Minibinder designs against the decarboxylase NovR

The target is NovR, a decarboxylase from the biosynthetic pathway of the antibiotic novobiocin. The site is largely made of loops, where exposed prolines lie among charged side chains, with helices along its edges.

Target sequence, which may be one domain of the protein: MDRTASREARAAGGASGDAAGAADAVRGSAFVPRQEDLELSLPPVFEDPSQEREHRKQRLAGACRVFGRLGFSEGVAGHITVRDPEHPDMFWVNPFGMSFRHVRVRDLILVDHEGRVRHGRRPVNRAGFVIHSAIHAARPDVVAACHAHAVHGKAFSSLGRLLDPITQDACAVYEQHTVHRDGAGAVVIEEEAGRQLAAGLGPHKAVIHQNHGIFTVGASVDEAAWWFVSMERSAQAQLLAEAAGTPHLIEPEAARHTRDQTGFPLAGWFSFQPLWEEIIRTEPDLFE

Starting binder, 64 residues: DEERRRELRRLIVALMRALRAAAFSRPASLAAFPVTVTFRGEEYTLTYDETMERSREALRELRR

Predicted structure:
């Protein structure tokens, strides 16, 4: 009965306990073979809020750099948020007007639930705040949220449809993403419209906002960022496949099976690690 | 009241840690529930849905 979270959530937050559980969840999975003596990178979780905050901020800056490198920038659009581990009604975010390619840890701003900047000197994007604040309020399990106006997700959003299970990769979000059709393409600056988008997201890991773009969420920055990259690439693949013909859909039961292999939160974290490792090697100034 | 807000924040953090630990424990993360949290010396055994609802309620109160 009590093998899961600790008897006390504060005690269960100890990094070593969570790391051991993550290793057990992955060894013998679809990702890696069952061999205990091999090195395996695992998501760190820190008991000390200051260490956890710094870690979250580093991953946020890295995810911004990854989005920039992958070409997801569109003017001043695009926001990645991560909940503060000590102030759960506040989140860190990249500042308004800064290129994803330039974001450093020192550039991140802390924003409270009223939209006031509590740390940093740069403004928050108003629509980014309205939407992400609503998501974080509605979903206590969401640590991070990602949004950008990347080309293929944006194009696909104009179709009013879900991504179909046409590839192994697309199965990761099968029956775990949705479409939100309200807003008629307007910039979301009203609190109620932000709450409606968060309600449209529901319990899912992602929502396609019609005529706008993709929003993804996760229990880590890495997870949320990977779902965004994966959905952007899945939108591209689907648009290409549909231009060439009628794609064959993976059957529902098979799609669910593949989703269970690749779509769990830890799978998203692992899938992001190659991008994270590349960005820290080539753009180490993100840690400044 | 500042002390009440501090207590709400501690409760929310504890609940969110439980939600996050479940996300990283197994592919079928909901099997990790119910979880036990301690608040003000009392133990509470919560399902996933109860943890989510209590966290939302506490967040709404903290945001007032």

All structures and binding effects described here are computed, and none has been measured. In the starting model, the binder's two helices meet the target around its Pro88 and Pro140, and the end of the first helix reaches toward its Pro43 and Pro265. Each variant is made from the best design so far, called the template, and is compared with it.

1. I12Y is predicted to destabilize the complex. In the binder's first helix, Ile12 rests against target Pro88. Tyrosine keeps that contact and adds hydrogen bonds to target Arg83 and the Pro140 backbone. However, the binder shifts, and its Val13 and Met16 both leave Pro88. The larger ring may displace neighboring packing that is worth more than the new bonds, even with a salt bridge gained elsewhere.

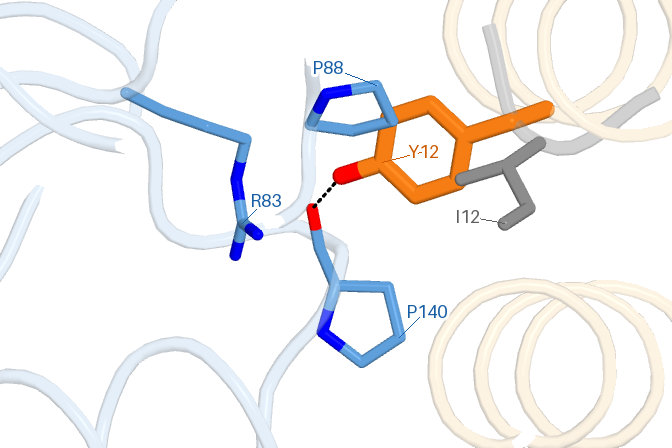
I12Y beside target Arg83, Pro88 and Pro140, with the old side chain gray, the new one orange and target residues blue. In every panel, a dashed line is a polar contact in that particular model; only those that persist from model to model count as bonds in the text.

2. With M16Q, predicted binding is weaker. Binder Met16, one helical turn along, spans target Arg83, Pro88 and Pro140. In a shifted pose, glutamine stays against Arg83 and hydrogen-bonds to the Pro140 backbone, but loses the packing against both prolines. A polar amide appears to be a poor substitute for methionine on these nonpolar rings.

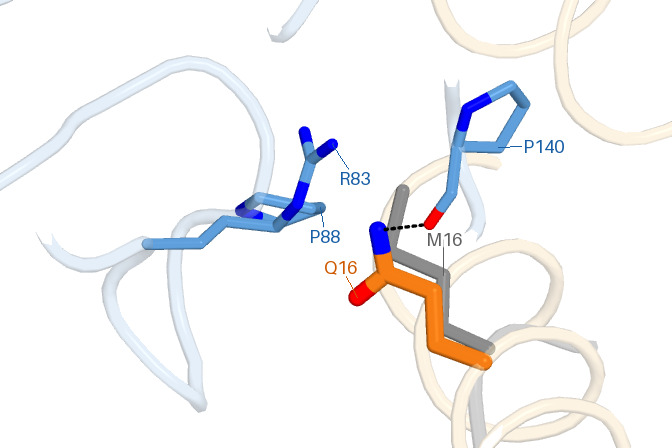
M16Q with target Arg83, Pro88 and Pro140.

3. S55V/R63T ranks worse. Both replacements lie in the second helix. Valine touches target Pro140 as serine does. Threonine contacts target Asp89 and His113, but gives up the arginine's contact with Ala137 and the hydrogen bonds to His113 and Ser133. Binder Leu59 also loses Pro140, and binder Arg17 loses its bond to the target Glu47 backbone. The cost cannot be assigned to either replacement alone.

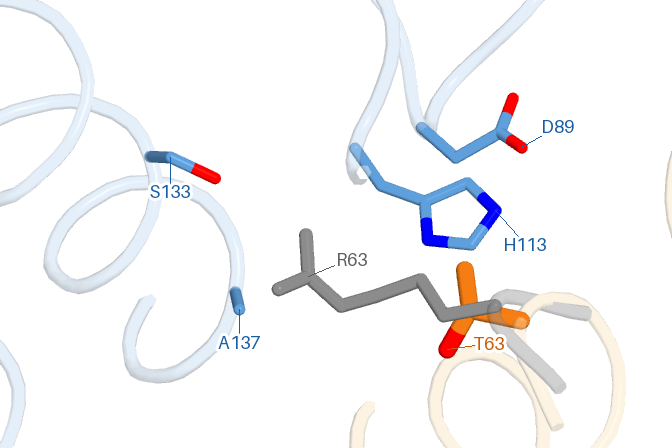
R63T with target Asp89, His113, Ser133 and Ala137.

4. The calculation disfavors R17W/R26L. Tryptophan trades the hydrogen bond between binder Arg17 and the target Glu47 backbone for contact with target Val45, and the pose moves. Binder position 26, in the loop after the first helix, only grazes the target with either side chain. The lost bond or the removal of two positive charges could contribute, but the effects are not separated.

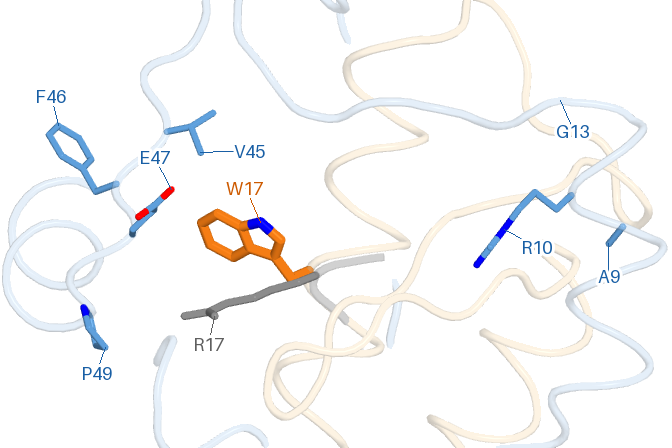
R17W with target Ala9, Arg10, Gly13, Val45, Phe46, Glu47 and Pro49.

5. M52A/S55H ranks far worse. In the template, binder Met52 covers target Pro140 and Asp141, and binder Ser55 sits against the same proline. The variant has no reliable modelled placement, so its contacts cannot be read. Alanine may leave a gap, histidine may crowd the proline, or both.

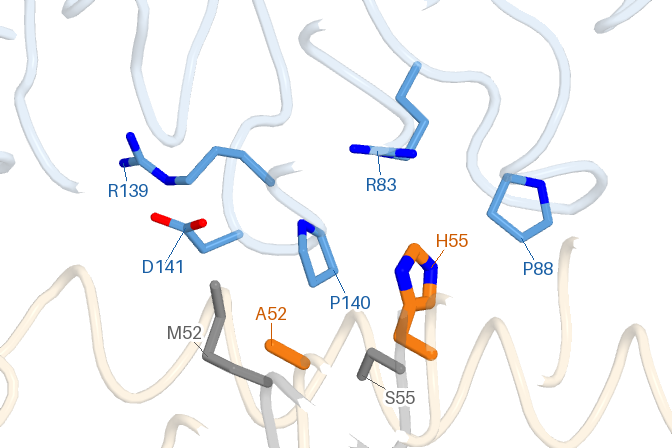
M52A/S55H with target Arg83, Pro88, Arg139, Pro140 and Asp141.

6. R26H/R63Y leaves predicted binding about the same. Histidine at binder position 26 remains at the fringe. Tyrosine at 63 lies against target Asp89, His113 and Ala137 in a shifted pose, without the earlier hydrogen bonds. Those bonds seem dispensable, or the ring's packing may compensate for them.

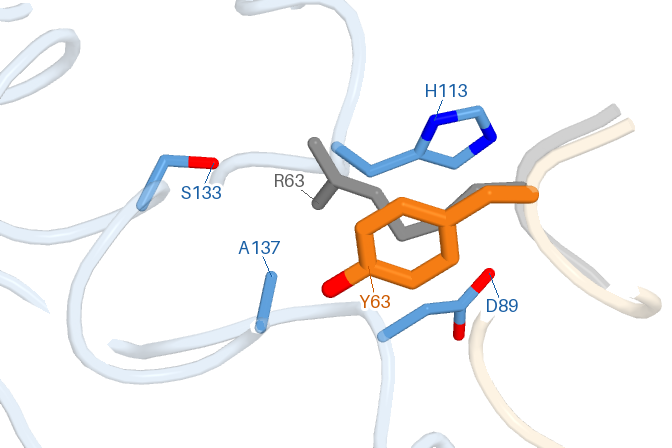
R63Y with target Asp89, His113, Ser133 and Ala137.

7. M16F is disfavored by the calculation. Phenylalanine reaches the same target residues as methionine, Arg83, Pro88 and Pro140, but binder Val13 loses Pro88 and binder Leu59 loses Pro140. Taken with the glutamine result, this suggests that position 16 needs flexibility as well as nonpolar character, since a rigid ring may hold its neighbors off the surface.

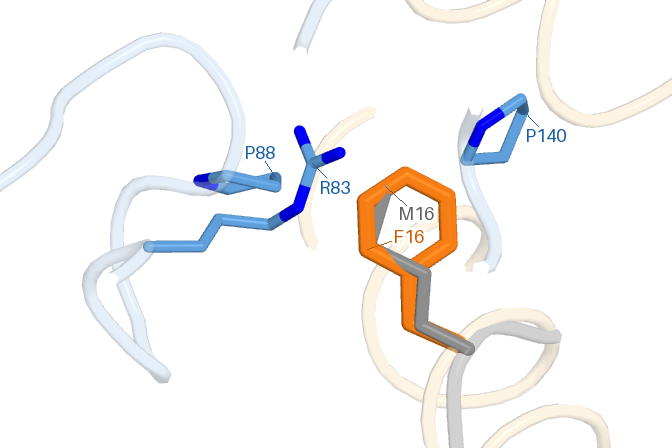
M16F with target Arg83, Pro88 and Pro140.

8. Predicted binding weakens with A14S/L59A. Binder position 14 has no lasting target contact before or after. Leu59 in the second helix bridges target Pro88, Asp89 and Pro140, and alanine is too short to hold any of them. The binder shifts, and its Leu62 also leaves Asp89. Losing the leucine is the likelier cause, although serine could also make the first helix less stable.

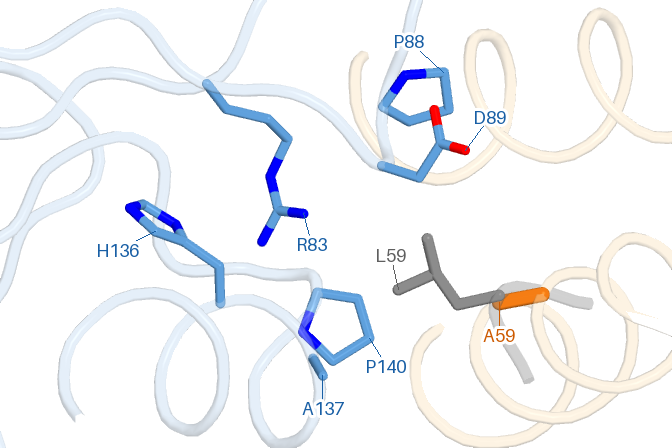
L59A with target Arg83, Pro88, Asp89, His136, Ala137 and Pro140.

9. R63S ranks about level with the template. Serine keeps the contact with target His113, including the hydrogen bond from the binder's backbone, but cannot reach target Ser133 or Ala137. The long, charged arginine side chain therefore seems to contribute little overall.

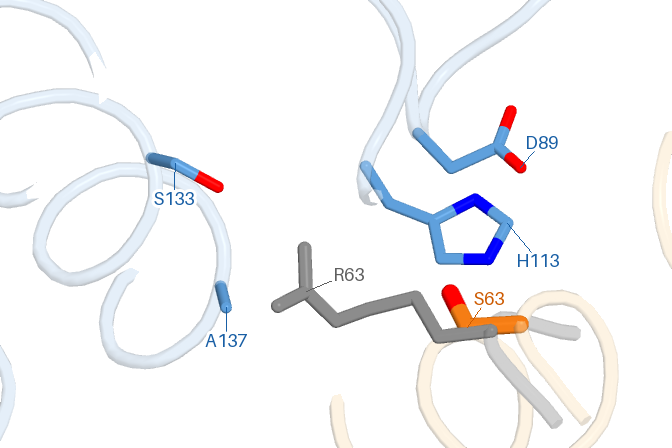
R63S with target Asp89, His113, Ser133 and Ala137.

10. A21K makes no clear difference to predicted binding. Alanine and lysine at this first-helix position both merely brush target Asp18, though the pose moves. No salt bridge forms, so a nearby opposite charge is apparently not enough to help.

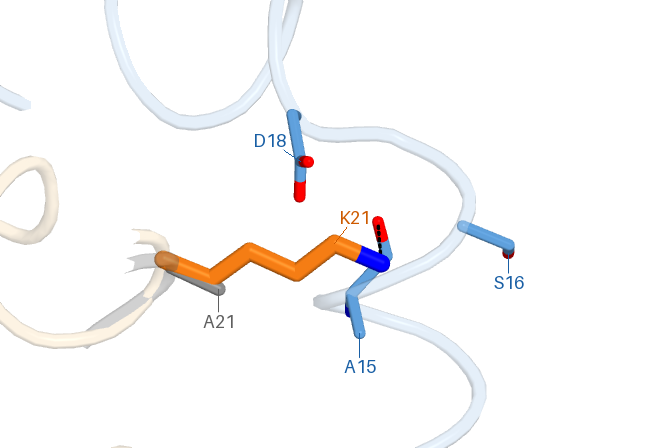
A21K with target Ala15, Ser16 and Asp18.

11. L19V/F24I is predicted to destabilize the complex severely. Binder Leu19 touches target Pro140 and Asp141, whereas the shorter valine keeps only Asp141. Binder Phe24 lies against target Pro43 and Val45, whereas isoleucine only skims Pro43 and Leu266. Binder Ala23 also loses target Pro265. Both replacements reduce nonpolar reach and put beta-branched residues into a helix, and either could account for much of the loss.

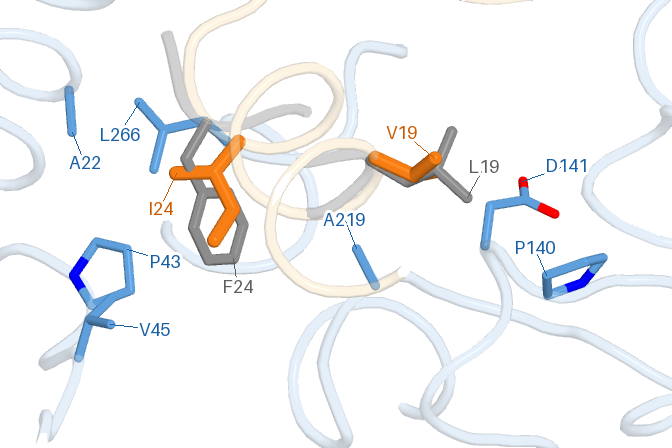
L19V/F24I with target Ala22, Pro43, Val45, Pro140, Asp141, Ala219 and Leu266.

12. With A18I, the ranking is essentially unchanged. Binder Ala18 has no persistent partner, and isoleucine makes only glancing contact with target Ala12. This part of the first helix probably lies too far from the target for added bulk to matter.

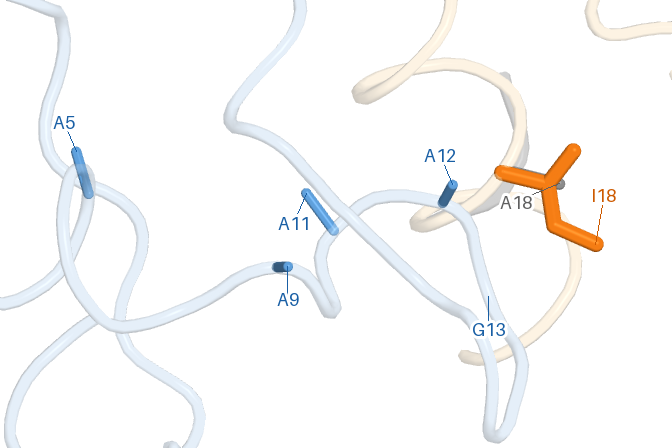
A18I with target Ala5, Ala9, Ala11, Ala12 and Gly13.

13. P34E/L62M is predicted to stabilize the complex and becomes the template. Binder Pro34, in a loop, has no steady contact, while Glu34 forms a hydrogen bond to target Ser6 through its own backbone. Removing proline frees a backbone NH and loosens the loop, which may permit this bond. Met62 only grazes target Asp89, where leucine contacts both Pro88 and Asp89. As the pose shifts, binder Val13, Phe24 and Arg56 gain packing against target Glu86, Ser220 and Ala138, respectively. The benefit may come from this reseating, and neither replacement can be credited alone.

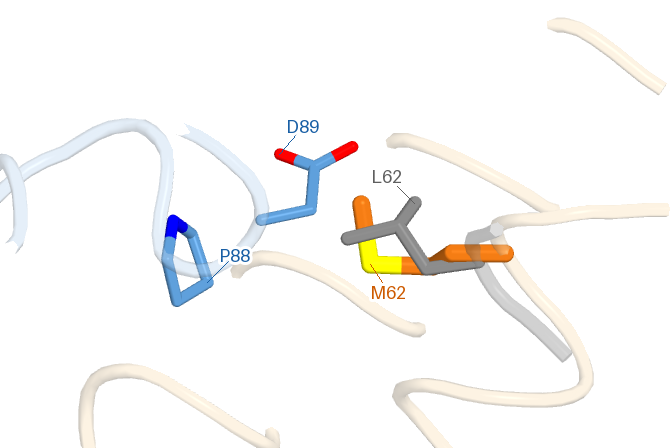
L62M with target Pro88 and Asp89.

14. F24R/E34I ranks far worse than the new template, and the calculation cannot place it with confidence. Arginine puts a charge where binder Phe24 meets target Pro43, Val45 and Ser220, a mostly nonpolar patch. Isoleucine may disturb the binder loop that bonds to target Ser6. Both variants that replace Phe24 fare very poorly, which suggests the ring matters, though each carries a second replacement.

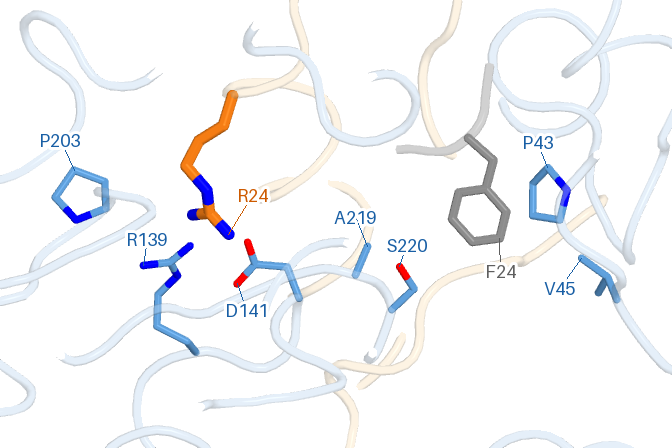
F24R, laid onto the template's pose, with target Pro43, Val45, Arg139, Asp141, Pro203, Ala219 and Ser220.

15. With R63N, predicted binding is stronger, and this variant becomes the template. In the preceding template, binder Arg63 contacts only target His113. Asparagine keeps that contact and adds packing and a hydrogen bond with target Asp89. The pose adjusts, and binder Met62 settles against Asp89 too. Threonine and tyrosine also touch Asp89 in earlier variants, but without bonding to it, so the amide's length and geometry may be the advantage. Those variants lack P34E/L62M, which limits the comparison.

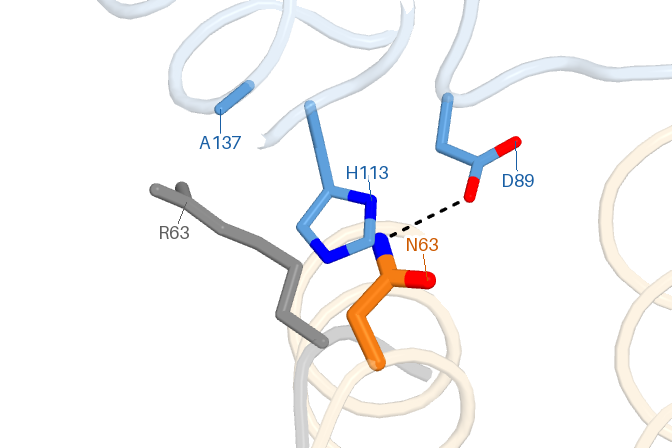
R63N with target Asp89, His113 and Ala137.

16. A28N/M52Q is strongly disfavored by the calculation and yields no dependable pose. Binder Ala28 is a loop residue without a steady target contact, while Met52 in this template covers target Arg139, Pro140 and Asp141. Glutamine is similar in length but polar, and probably suits the proline less well. This agrees with the earlier variant lacking Met52, although an effect of Asn28 on the loop cannot be excluded.

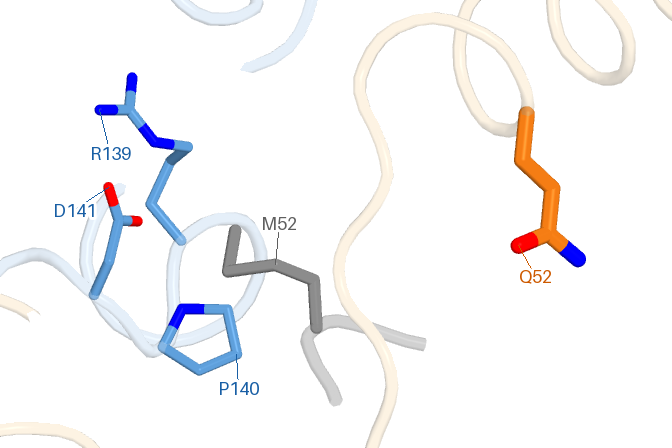
M52Q, laid onto the template's pose, with target Arg139, Pro140 and Asp141.

The best design is variant 15, which carries P34E/L62M/R63N. It ranks far better than the starting binder, and its interface is predicted with confidence.

Final sequence: DEERRRELRRLIVALMRALRAAAFSRPASLAAFEVTVTFRGEEYTLTYDETMERSREALREMNR

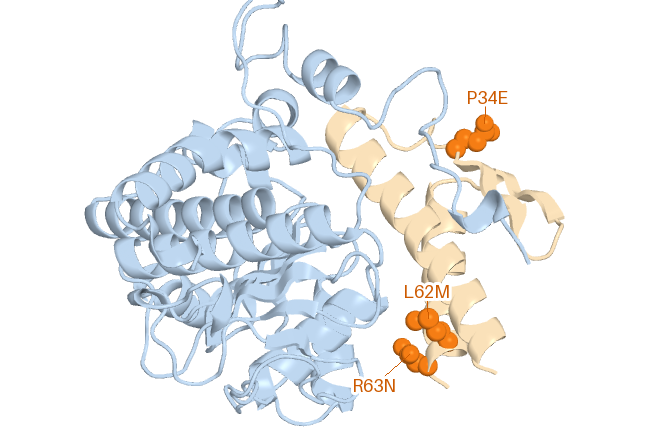
The final complex, with the target pale blue, the binder pale orange and the side chains that differ from the start as orange spheres.

The predictions favor a binder that covers target Pro88 and Pro140 with well-fitted nonpolar side chains. On the binder, that means a compact isoleucine at 12, a flexible methionine at 16, leucines at 19 and 59, and methionine at 52, with small Ser55 alongside. Phe24 supplies an aromatic ring against target Pro43. The evidence is direct for positions 12 and 16, and comes from paired replacements for the others.

Around this core, the calculations favor a short amide at binder position 63 that can bond to target Asp89, along with Glu34 and Met62 as a pair. The final model also has salt bridges from binder Arg20 and Glu43 to target Glu52 and Arg7, and a hydrogen bond from binder Tyr48 to target Asp141, none tested by replacement. Binder positions 18 and 21 tolerate the larger residues tried, without predicted gain. The changes to avoid are aromatic rings at 12 or 16, a polar side chain at 16, and probably shorter or more polar residues at 19, 24, 52 and 59. New hydrogen bonds do not appear to repay lost packing on the target's prolines.